The binder covered a largely hydrophobic face of a cupin type-2 domain-containing protein from Bacillales. This surface was made of β-strands, bordered by loops and short helices, with charged side chains around its edge.

Target sequence: MRSVHLNWFTTDEQFKFFIQYGRHEEDMYVHRHADFSELVIVLHGNATHIVNTEESFIKKGDVFVINGTTSHGYKDPHEFRICNIMYKPEMLESAGPEFKRSNGY

The starting design was an 87-residue minibinder: MSEEEGVRIHNFLFKDENGDRGLLRIRLDDLENELRLSLLAMGPNPYTRAIIIREDEEDGEVEIEVRRGVPEEEYEELLEDFLEMVN

Predicted structure:
């Protein structure tokens, strides 16, 4: 199991990203990230994603954002690997058409 | 630029407190047995670093390359592309 944590982009504290890359073998309850939004990329496998009280199936190739006040978690992981990018929600200005199309914009 | 089949690109435009913009490009290559990740991030600073994260095809190890001193022309070209794409 590998987890990579990066503070990358710049030494300027105003423009920080925090990247996690790893494998999840057990159910995970993730608390609200009050100060950060989370961009999730599913790299392998699948799991059940819990957003507040709603459950949905997520799998390899899914890309989505969880806003900073939303509670979410994962359950029933099956070889589930993801990359997370955490950022301050006020910094996201716009997203490209591929993301909008994939996320129902 | 044309994109290859099985490639998806997600682009994100960020804006800091000073109005300066940062760019994030997520490239996903759908290979037979896995989804391969490449990330490119650039800031507006003249000493901008770009971070590229790729999985090694042979053993699944993560390779992280940090570029420093990204040419302003490269940043401006990407910013122009991002602005067109998100409008």
């Amino acid at each position: 199991m590998r987890s990579v944590h990066l503070n990358w982009f710049t030494t300027d504290e105003q423009f920080k990203f925090f990247i996690q890359y790893g494998r999840h073998e057990e159910d995970m309850y993730v608390h609200r990230h009050a100060d950060f939004s989370e961009l999730v990329i599913v790299l392998h496998g699948n799991a059940t994603h819990i957003v507040n009280t709603e459950e949905s199936f997520i799998k390899k190739g899914d890309v989505f954002v969880i806003n900073g006040t939303t509670s979410h978690g994962y359950k029933d992981p099956h070889e589930f690997r993801i990359c997370n990018i955490m950022y301050k929600p006020e910094m996201l200005e716009s997203a490209g058409p591929e993301f909008k199309r994939s996320n129902g914009y | 630029m044309s994109e290859e089949e099985g490639v998806r690109i997600h682009n994100f435009l960020f804006k800091d407190e000073n109005g300066d913009r940062g760019l994030l490009r997520i490239r996903l290559d759908d290979l037979e047995n896995e989804l391969r990740l490449s990330l490119l991030a650039m800031g507006p600073n003249p000493y901008t670093r770009a971070i590229i994260i790729r999985e090694d095809e042979e053993d699944g190890e993560v390779e992280i390359e940090v570029r420093r001193g990204v040419p302003e022309e490269e940043y401006e070209e990407l910013l122009e592309d991002f602005l067109e794409m998100v409008n």

Its first strand made backbone hydrogen bonds along the target's Met91 to Gly96 stretch and set two phenylalanines, Phe12 and Phe14, among nonpolar target side chains. Other strands lay over the target's Tyr21, Leu39, Ile41, Leu43, Cys83 and Ile85. All structures and changes in binding described here came from computer prediction, and none was measured at the bench. Throughout, substituted residues belong to the binder, and the residues they touched belong to the target.

The first trial combined Asn33Ala and Leu39Lys, both in the third strand. Asn33 had no steady partner, while the binder's Leu39 rested on the target's Ile85. Predicted affinity fell sharply, and the variant could not be placed on the target with confidence. A charged amine against isoleucine was the likelier problem, although the pairing left that unproven.

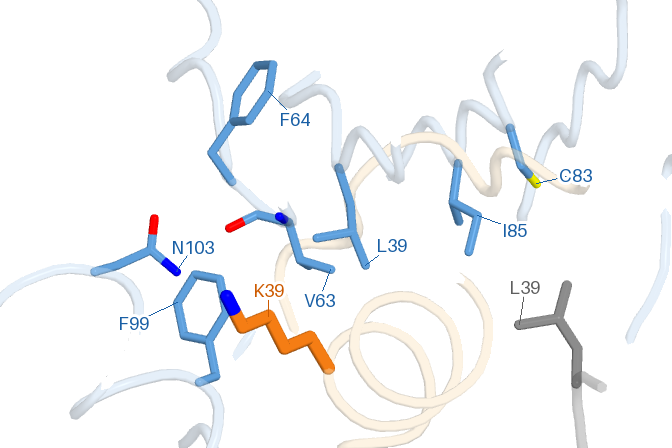
Leu39Lys near target Cys83 and Ile85, with the old side chain in gray, the new one in orange and target residues in blue. Throughout, dashed lines are the polar contacts of just the one model drawn; a bond that most other predictions lack is treated as absent in the text.

Trial 2 made Lys15Leu and Asp16Asn in the first strand. Lys15 had a backbone hydrogen bond with Met91, and Asp16 only grazed Gln14. The variant ranked far higher and became the best design so far. Leu15 kept the backbone bond and leaned on Glu93, while Asn16 hydrogen-bonded to Gln14 and lay against it and Phe15. Elsewhere, the binder's Arg49, Ile51 and Ile64 gained contacts near the target's N-terminus. A neutral amide may sit beside an aromatic ring more comfortably than a carboxylate, but either substitution could have contributed.

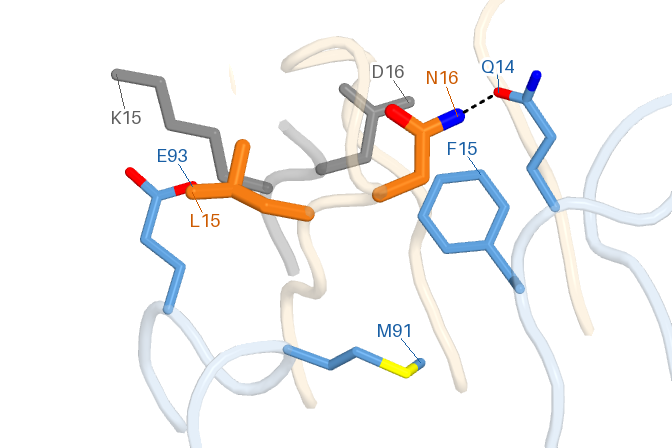
Lys15Leu and Asp16Asn with target Gln14, Phe15, Met91 and Glu93.

Asn11Ser and Leu23Tyr followed in trial 3. Asn11, in the first strand, bonded to Gly96 through its backbone, and Leu23, in the second, had no regular target contact. This design was expected to be a much weaker binder and had no reliable pose. Serine can make the same backbone bond, so the contacts did not explain the loss.

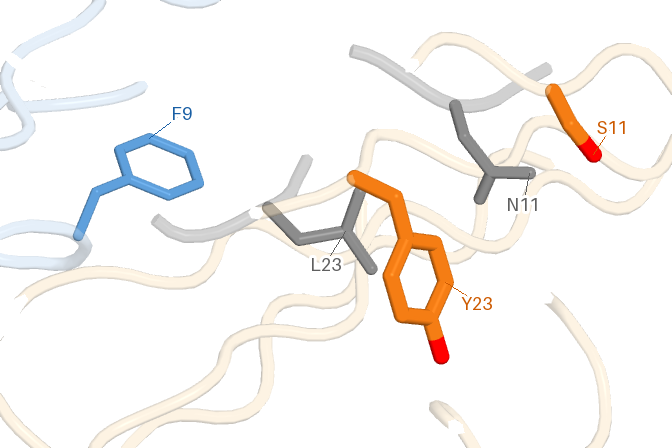
Asn11Ser and Leu23Tyr, drawn with target Phe9.

Trial 4 paired Pro44Lys with Glu55Leu. Pro44 touched Thr10 from a loop, and Glu55, in the fourth strand, made a hydrogen bond to Tyr21 and a salt bridge with Arg81. The pair ranked far lower, with the binder's position left uncertain. Leucine can make neither polar interaction, which offered one explanation; removing the proline may also have loosened its loop.

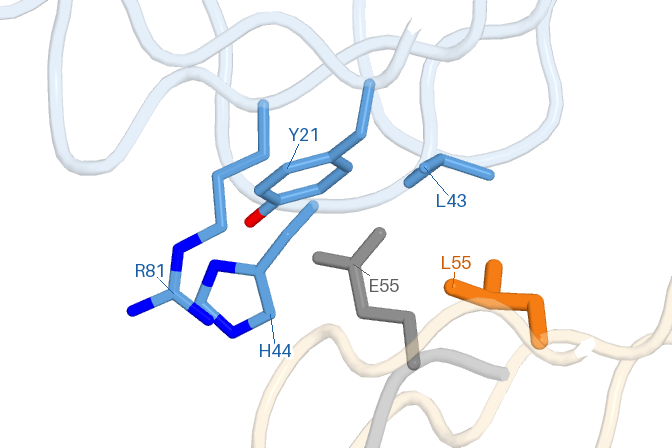
Glu55Leu with target Tyr21, Leu43, His44 and Arg81.

In trial 5 the substitutions were Phe14Ser and Leu24Arg. Phe14 was nested among Phe15, Phe17, Tyr87, Met91 and Leu92, and Leu24, from the second strand, also met Phe17. Predicted affinity dropped steeply, and no dependable complex emerged. Serine would leave that aromatic cluster unfilled and arginine would bring a charge beside it, so both were plausible causes.

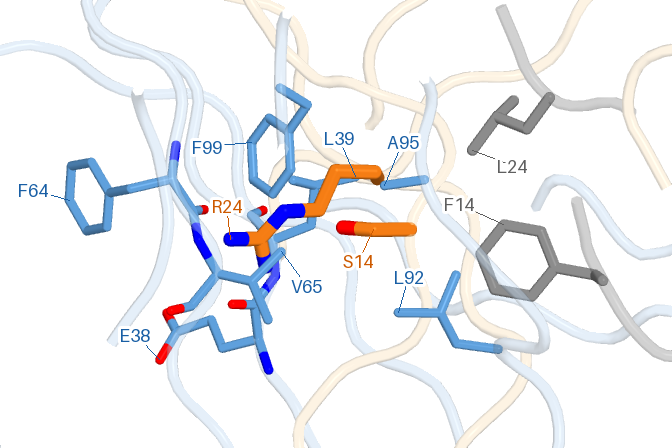
Phe14Ser and Leu24Arg, drawn with target Leu39, Leu92, Ala95 and Phe99.

Trial 6 tested Ile9Leu, at a first-strand residue that just brushed Glu98, with Glu55Asp, at the partner of Tyr21 and Arg81. The result ranked much lower and lacked a trustworthy pose. Aspartate keeps the charge but is one carbon shorter, perhaps too short to reach both partners. Leucine also favors a strand less than isoleucine does.

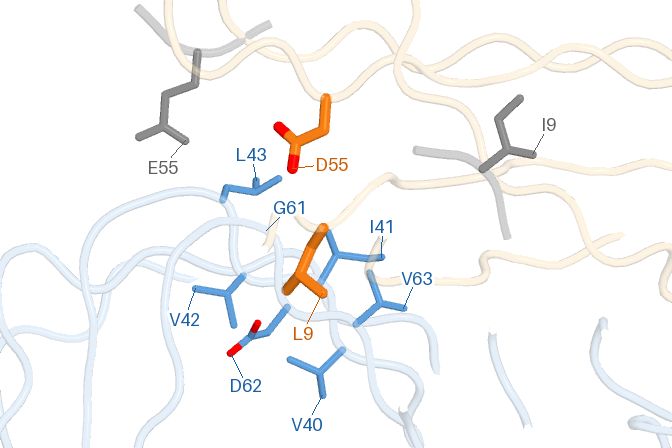
Glu55Asp and Ile9Leu, drawn with target Ile41, Leu43 and Val63.

Leu37Met and Tyr47Val made up trial 7. Leu37 lay on Ile41, Leu43 and Cys83 in the target's sheet, and Tyr47, in the fourth strand, lay against Trp8. A far weaker binder was expected, and its placement was unresolved. Valine would give up the aromatic contact, while flexible methionine might fit the sheet less snugly than leucine.

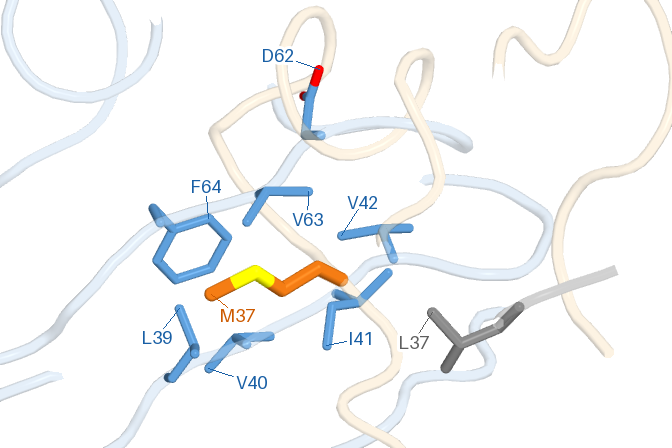
Leu37Met with target Leu39, Ile41 and Val63.

Trial 8 brought Phe14Val, in the cluster around Phe17 and Tyr87, together with Ile53Glu, at a fourth-strand residue in light contact with Cys83. Predicted affinity fell a long way, leaving no convincing pose. Valine is nonpolar but probably too small to stand in for the ring, and the glutamate may have put a charge too near the hydrophobic sheet.

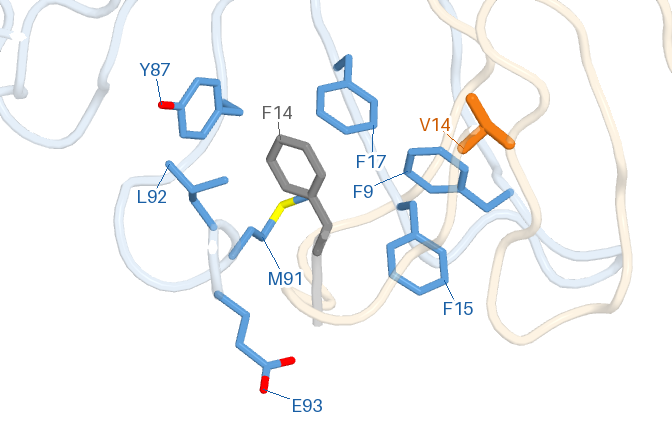
Phe14Val with target Phe15, Phe17, Tyr87, Met91 and Leu92.

For trial 9, Glu57Val was joined by Ile64Leu. Glu57, in a loop, touched His44 and formed a salt bridge with Lys60; Ile64, in the fifth strand, touched Arg2 and Val4. The variant ranked far below the best design so far and could not be positioned reliably. Losing the salt bridge seemed the larger chemical change, though the altered branching at position 64 could also have mattered.

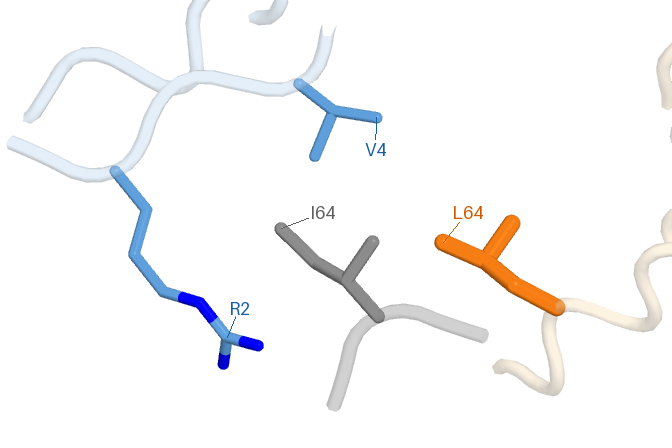
Ile64Leu with target Arg2 and Val4.

Trial 10 introduced Phe12Leu and Gly22Ala. Phe12 sat in a pocket formed by the target's Leu39, Leu92, Ala95 and Phe99, while Gly22, in the second strand, skimmed Phe9 and Phe15. The design was expected to bind much more weakly, and no clear pose was found. Leucine may have underfilled the pocket, or the added methyl group may have crowded a spot that suited glycine.

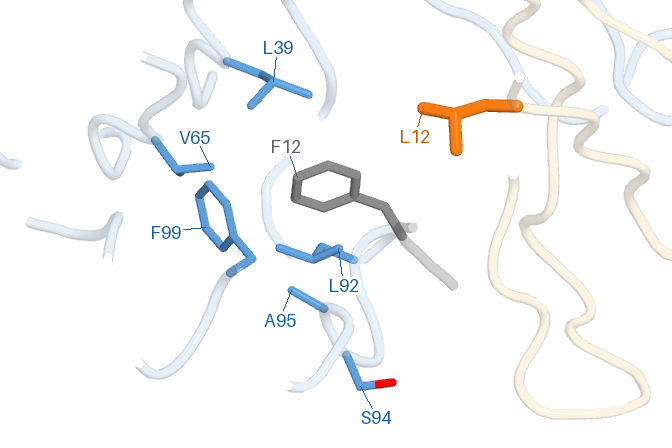
Phe12Leu with target Leu39, Leu92, Ala95 and Phe99.

Leu28Ala was combined with Glu57Val in trial 11. Leu28, in the second strand, covered Ile41 and Gly61, and Glu57 was the partner of His44 and Lys60. The combination ranked far lower, without a credible complex. Alanine would uncover part of the nonpolar sheet. This second loss with Val57 also cast suspicion on removing the acid, without isolating its effect.

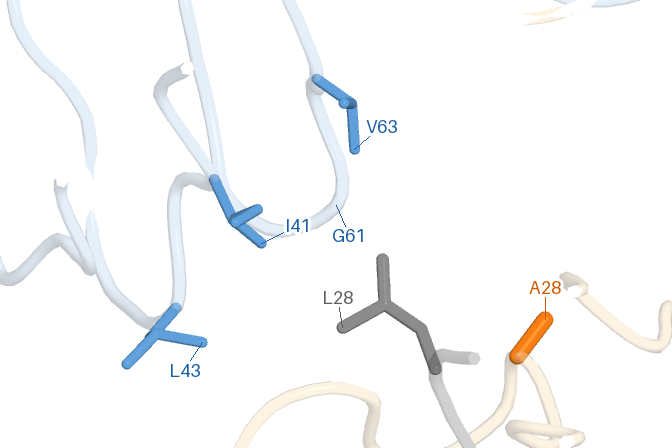
Leu28Ala with target Ile41, Leu43, Gly61 and Val63.

Trial 12 made Leu15Trp and Leu39Arg. Leu15 bonded to the Met91 backbone and touched Glu93, and the binder's Leu39 rested on Ile19 and Ile85. There was a large fall in predicted affinity, and the pose became uncertain. Like lysine before it, arginine at position 39 would press a charge against hydrophobic side chains. The bulky tryptophan may have added a problem of its own.

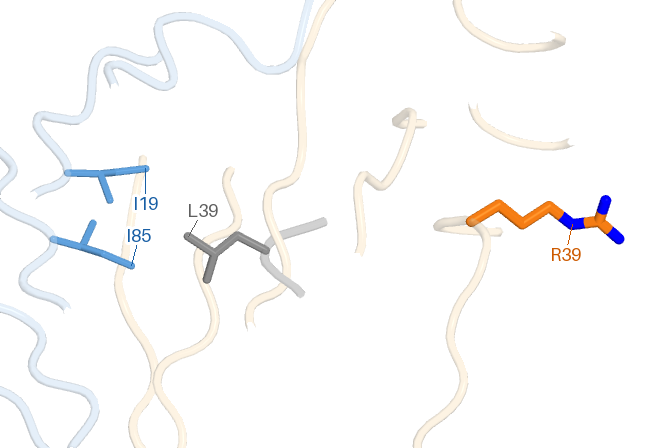
Leu39Arg with target Ile19 and Ile85.

In trial 13, Phe12Leu, in the pocket beside Phe99, was paired with Asn16Asp, at the residue that met Gln14 and Phe15. The variant ranked much lower and gave no reliable placement. The smaller side chain at position 12 was again suspect, but aspartate also undid one of the substitutions from trial 2, so the blame could not be divided.

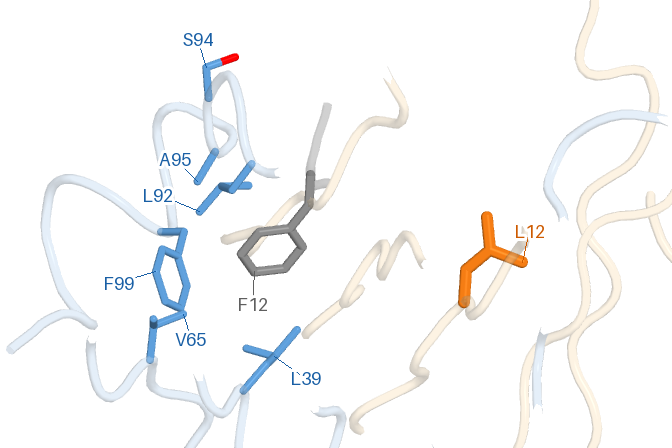
Phe12Leu among target Leu39, Val65, Leu92 and Phe99.

Trial 14 put the same pocket substitution, Phe12Leu, with Arg49Val, at a fourth-strand residue lying on Leu6. This too was expected to be a far weaker binder, with no settled pose. Valine might not reach Leu6. Still, Phe12Leu had now fared badly with three different companions, which made lost packing in the pocket the simplest reading.

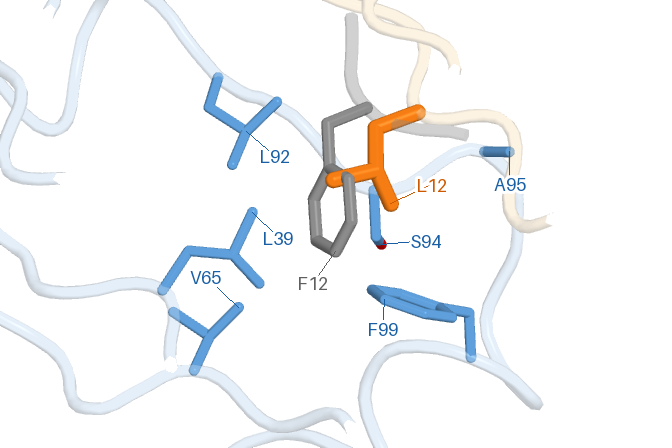
Phe12Leu beside target Leu92, Ser94, Ala95 and Phe99.

The neighboring substitutions Phe14Leu and Leu15Phe formed trial 15. Phe14 filled the aromatic cluster, and Leu15 ran alongside Met91 and Glu93. Predicted affinity fell heavily, and the complex was poorly defined. Adjacent side chains in a strand point in opposite directions, so a ring at position 15 was unlikely to replace the one lost at 14. Serine, valine and leucine at 14 had all accompanied large losses, though none was tried alone.

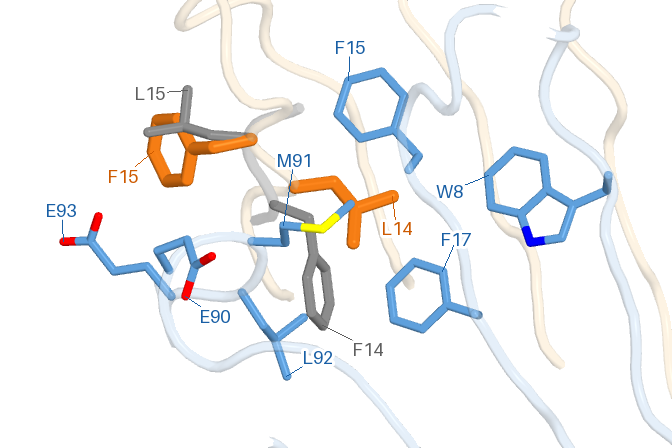
Phe14Leu and Leu15Phe with target Phe15, Phe17, Met91, Leu92 and Glu93.

Trial 16 combined Glu55Met and Glu57Ala. Glu55 had engaged Tyr21 and Arg81, and Glu57 had engaged His44 and Lys60. The design ranked far lower, and its pose could not be trusted. Neither new side chain can form a salt bridge, so this basic edge of the target probably lost the acids that complemented it.

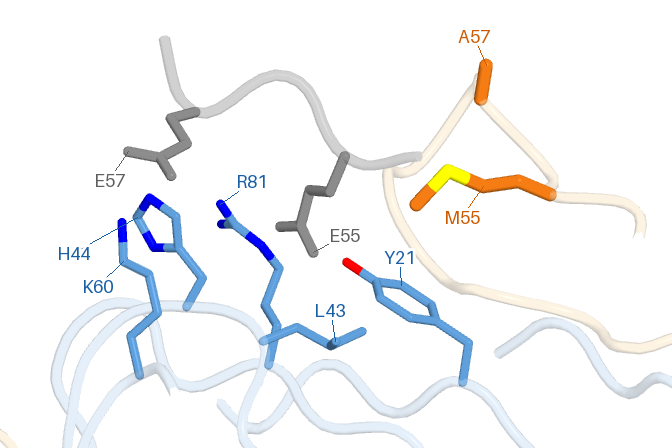
Glu55Met and Glu57Ala with target Tyr21, His44, Lys60 and Arg81.

Leu15Lys and Leu31Lys came together in trial 17. Leu15 had its backbone bond to Met91 and its contact with Glu93, whereas Leu31, in a loop, had no lasting target contact. Predicted affinity rose, and this became the best design so far. Lys15 kept the backbone bond but not the Glu93 contact, and Lys31 found no steady partner.

The pose shifted, however. The binder's His10 gained contact with Glu98, Asn33 hydrogen-bonded to Lys60, and Asn16 now bonded to the backbone of Gln14 instead of packing against that residue. The binder's Leu24 left Phe17, and Leu37 left Ile41. Local contacts did not explain the gain, though lysine may suit an exposed loop better than leucine. Since position 15 was back to its starting residue, leucine there was evidently not required for a high ranking.

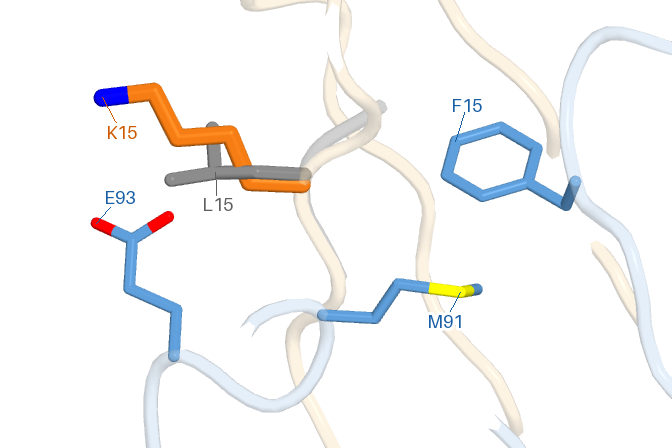
Leu15Lys with target Phe15, Met91 and Glu93.

Trial 18 tested Asn16Tyr and Leu35Ile. Asn16 bonded to the Gln14 backbone and touched Phe15, and Leu35, in the third strand, covered Ile41, Leu43 and Cys83. The variant ranked lower, a clear but moderate loss. Tyr16 stayed against Phe15 without the hydrogen bond, and Ile35 no longer reached Cys83. The binder's Lys15 and Glu55 picked up contacts, but its Leu28, Leu37 and Asn45 lost some, and its Glu17 came close to the like-charged Glu90 of the target. The missing hydrogen bond, thinner packing and charge repulsion could each have played a part.

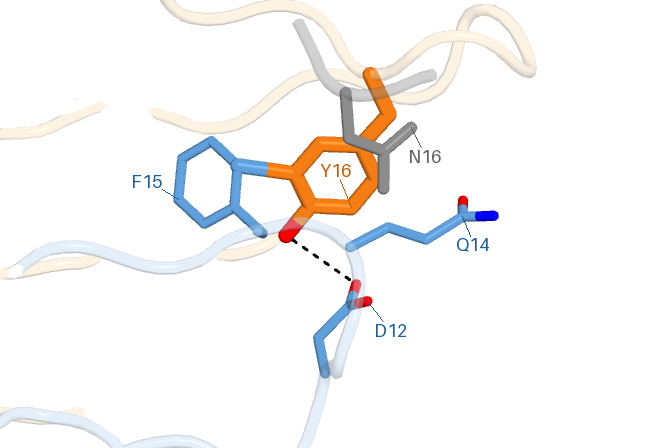
Asn16Tyr with target Asp12, Gln14 and Phe15.

Trial 19 paired Phe12Ala with Leu24Arg. Phe12 still occupied its pocket, while Leu24 now only brushed the target's Leu39 and Ile85. A much weaker binder was expected, and no believable pose remained. Alanine would leave the pocket emptier than leucine had, and arginine would bring a charge toward the nonpolar sheet.

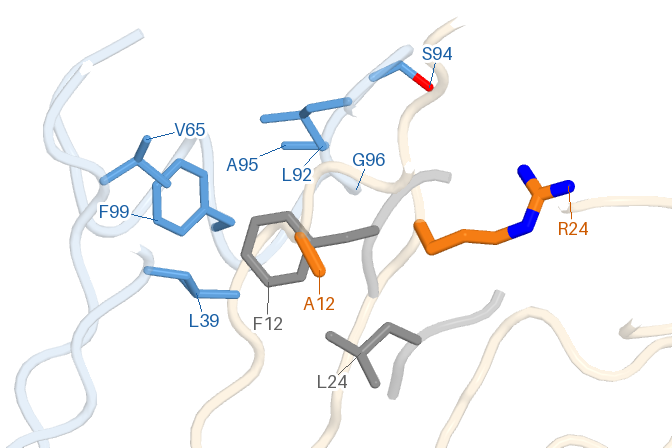
Phe12Ala and Leu24Arg, drawn with target Leu39, Leu92, Ala95 and Phe99.

The best design overall was the one from trial 17: MSEEEGVRIHNFLFKNENGDRGLLRIRLDDKENELRLSLLAMGPNPYTRAIIIREDEEDGEVEIEVRRGVPEEEYEELLEDFLEMVN

It differed from the start only by Asp16Asn and Leu31Lys, yet ranked far higher and had a confidently predicted interface.

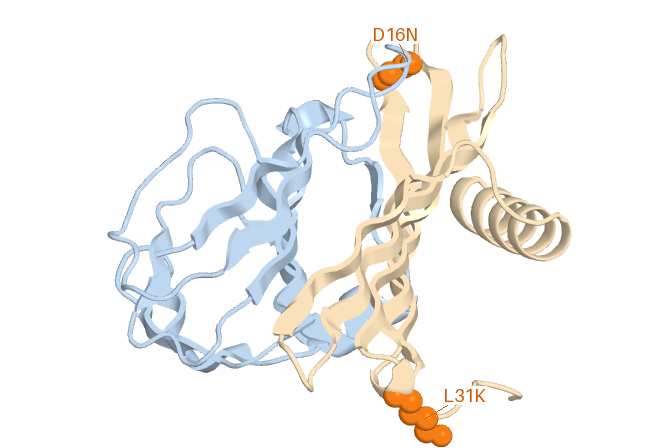
The final complex, with the target in pale blue, the binder in pale orange and side chains that differ from the start as orange spheres.

Because substitutions always came in pairs, the preferences at single positions remained inferences. The predictions favored a binder strand paired with the target's Met91 to Gly96 backbone and carrying two phenylalanines: Phe12 for the pocket of Leu39, Leu92, Ala95 and Phe99, and Phe14 for the cluster around Phe17 and Tyr87. They favored asparagine at binder position 16, able to hydrogen-bond to the target's Gln14, and accepted lysine at 15 and 31.

Over the target's sheet and neighboring Phe17, they favored nonpolar cover from the binder's Ile26 and leucines 28, 35, 37 and 39. At the rim they favored a full-length glutamate at binder position 55, reaching the target's Tyr21 and Arg81, and more tentatively Glu57, whose salt bridge was absent from the final pose. The changes to avoid, by these predictions, were smaller side chains at binder positions 12 and 14, positive charge at 24 and 39, and loss of the acids at 55 and 57.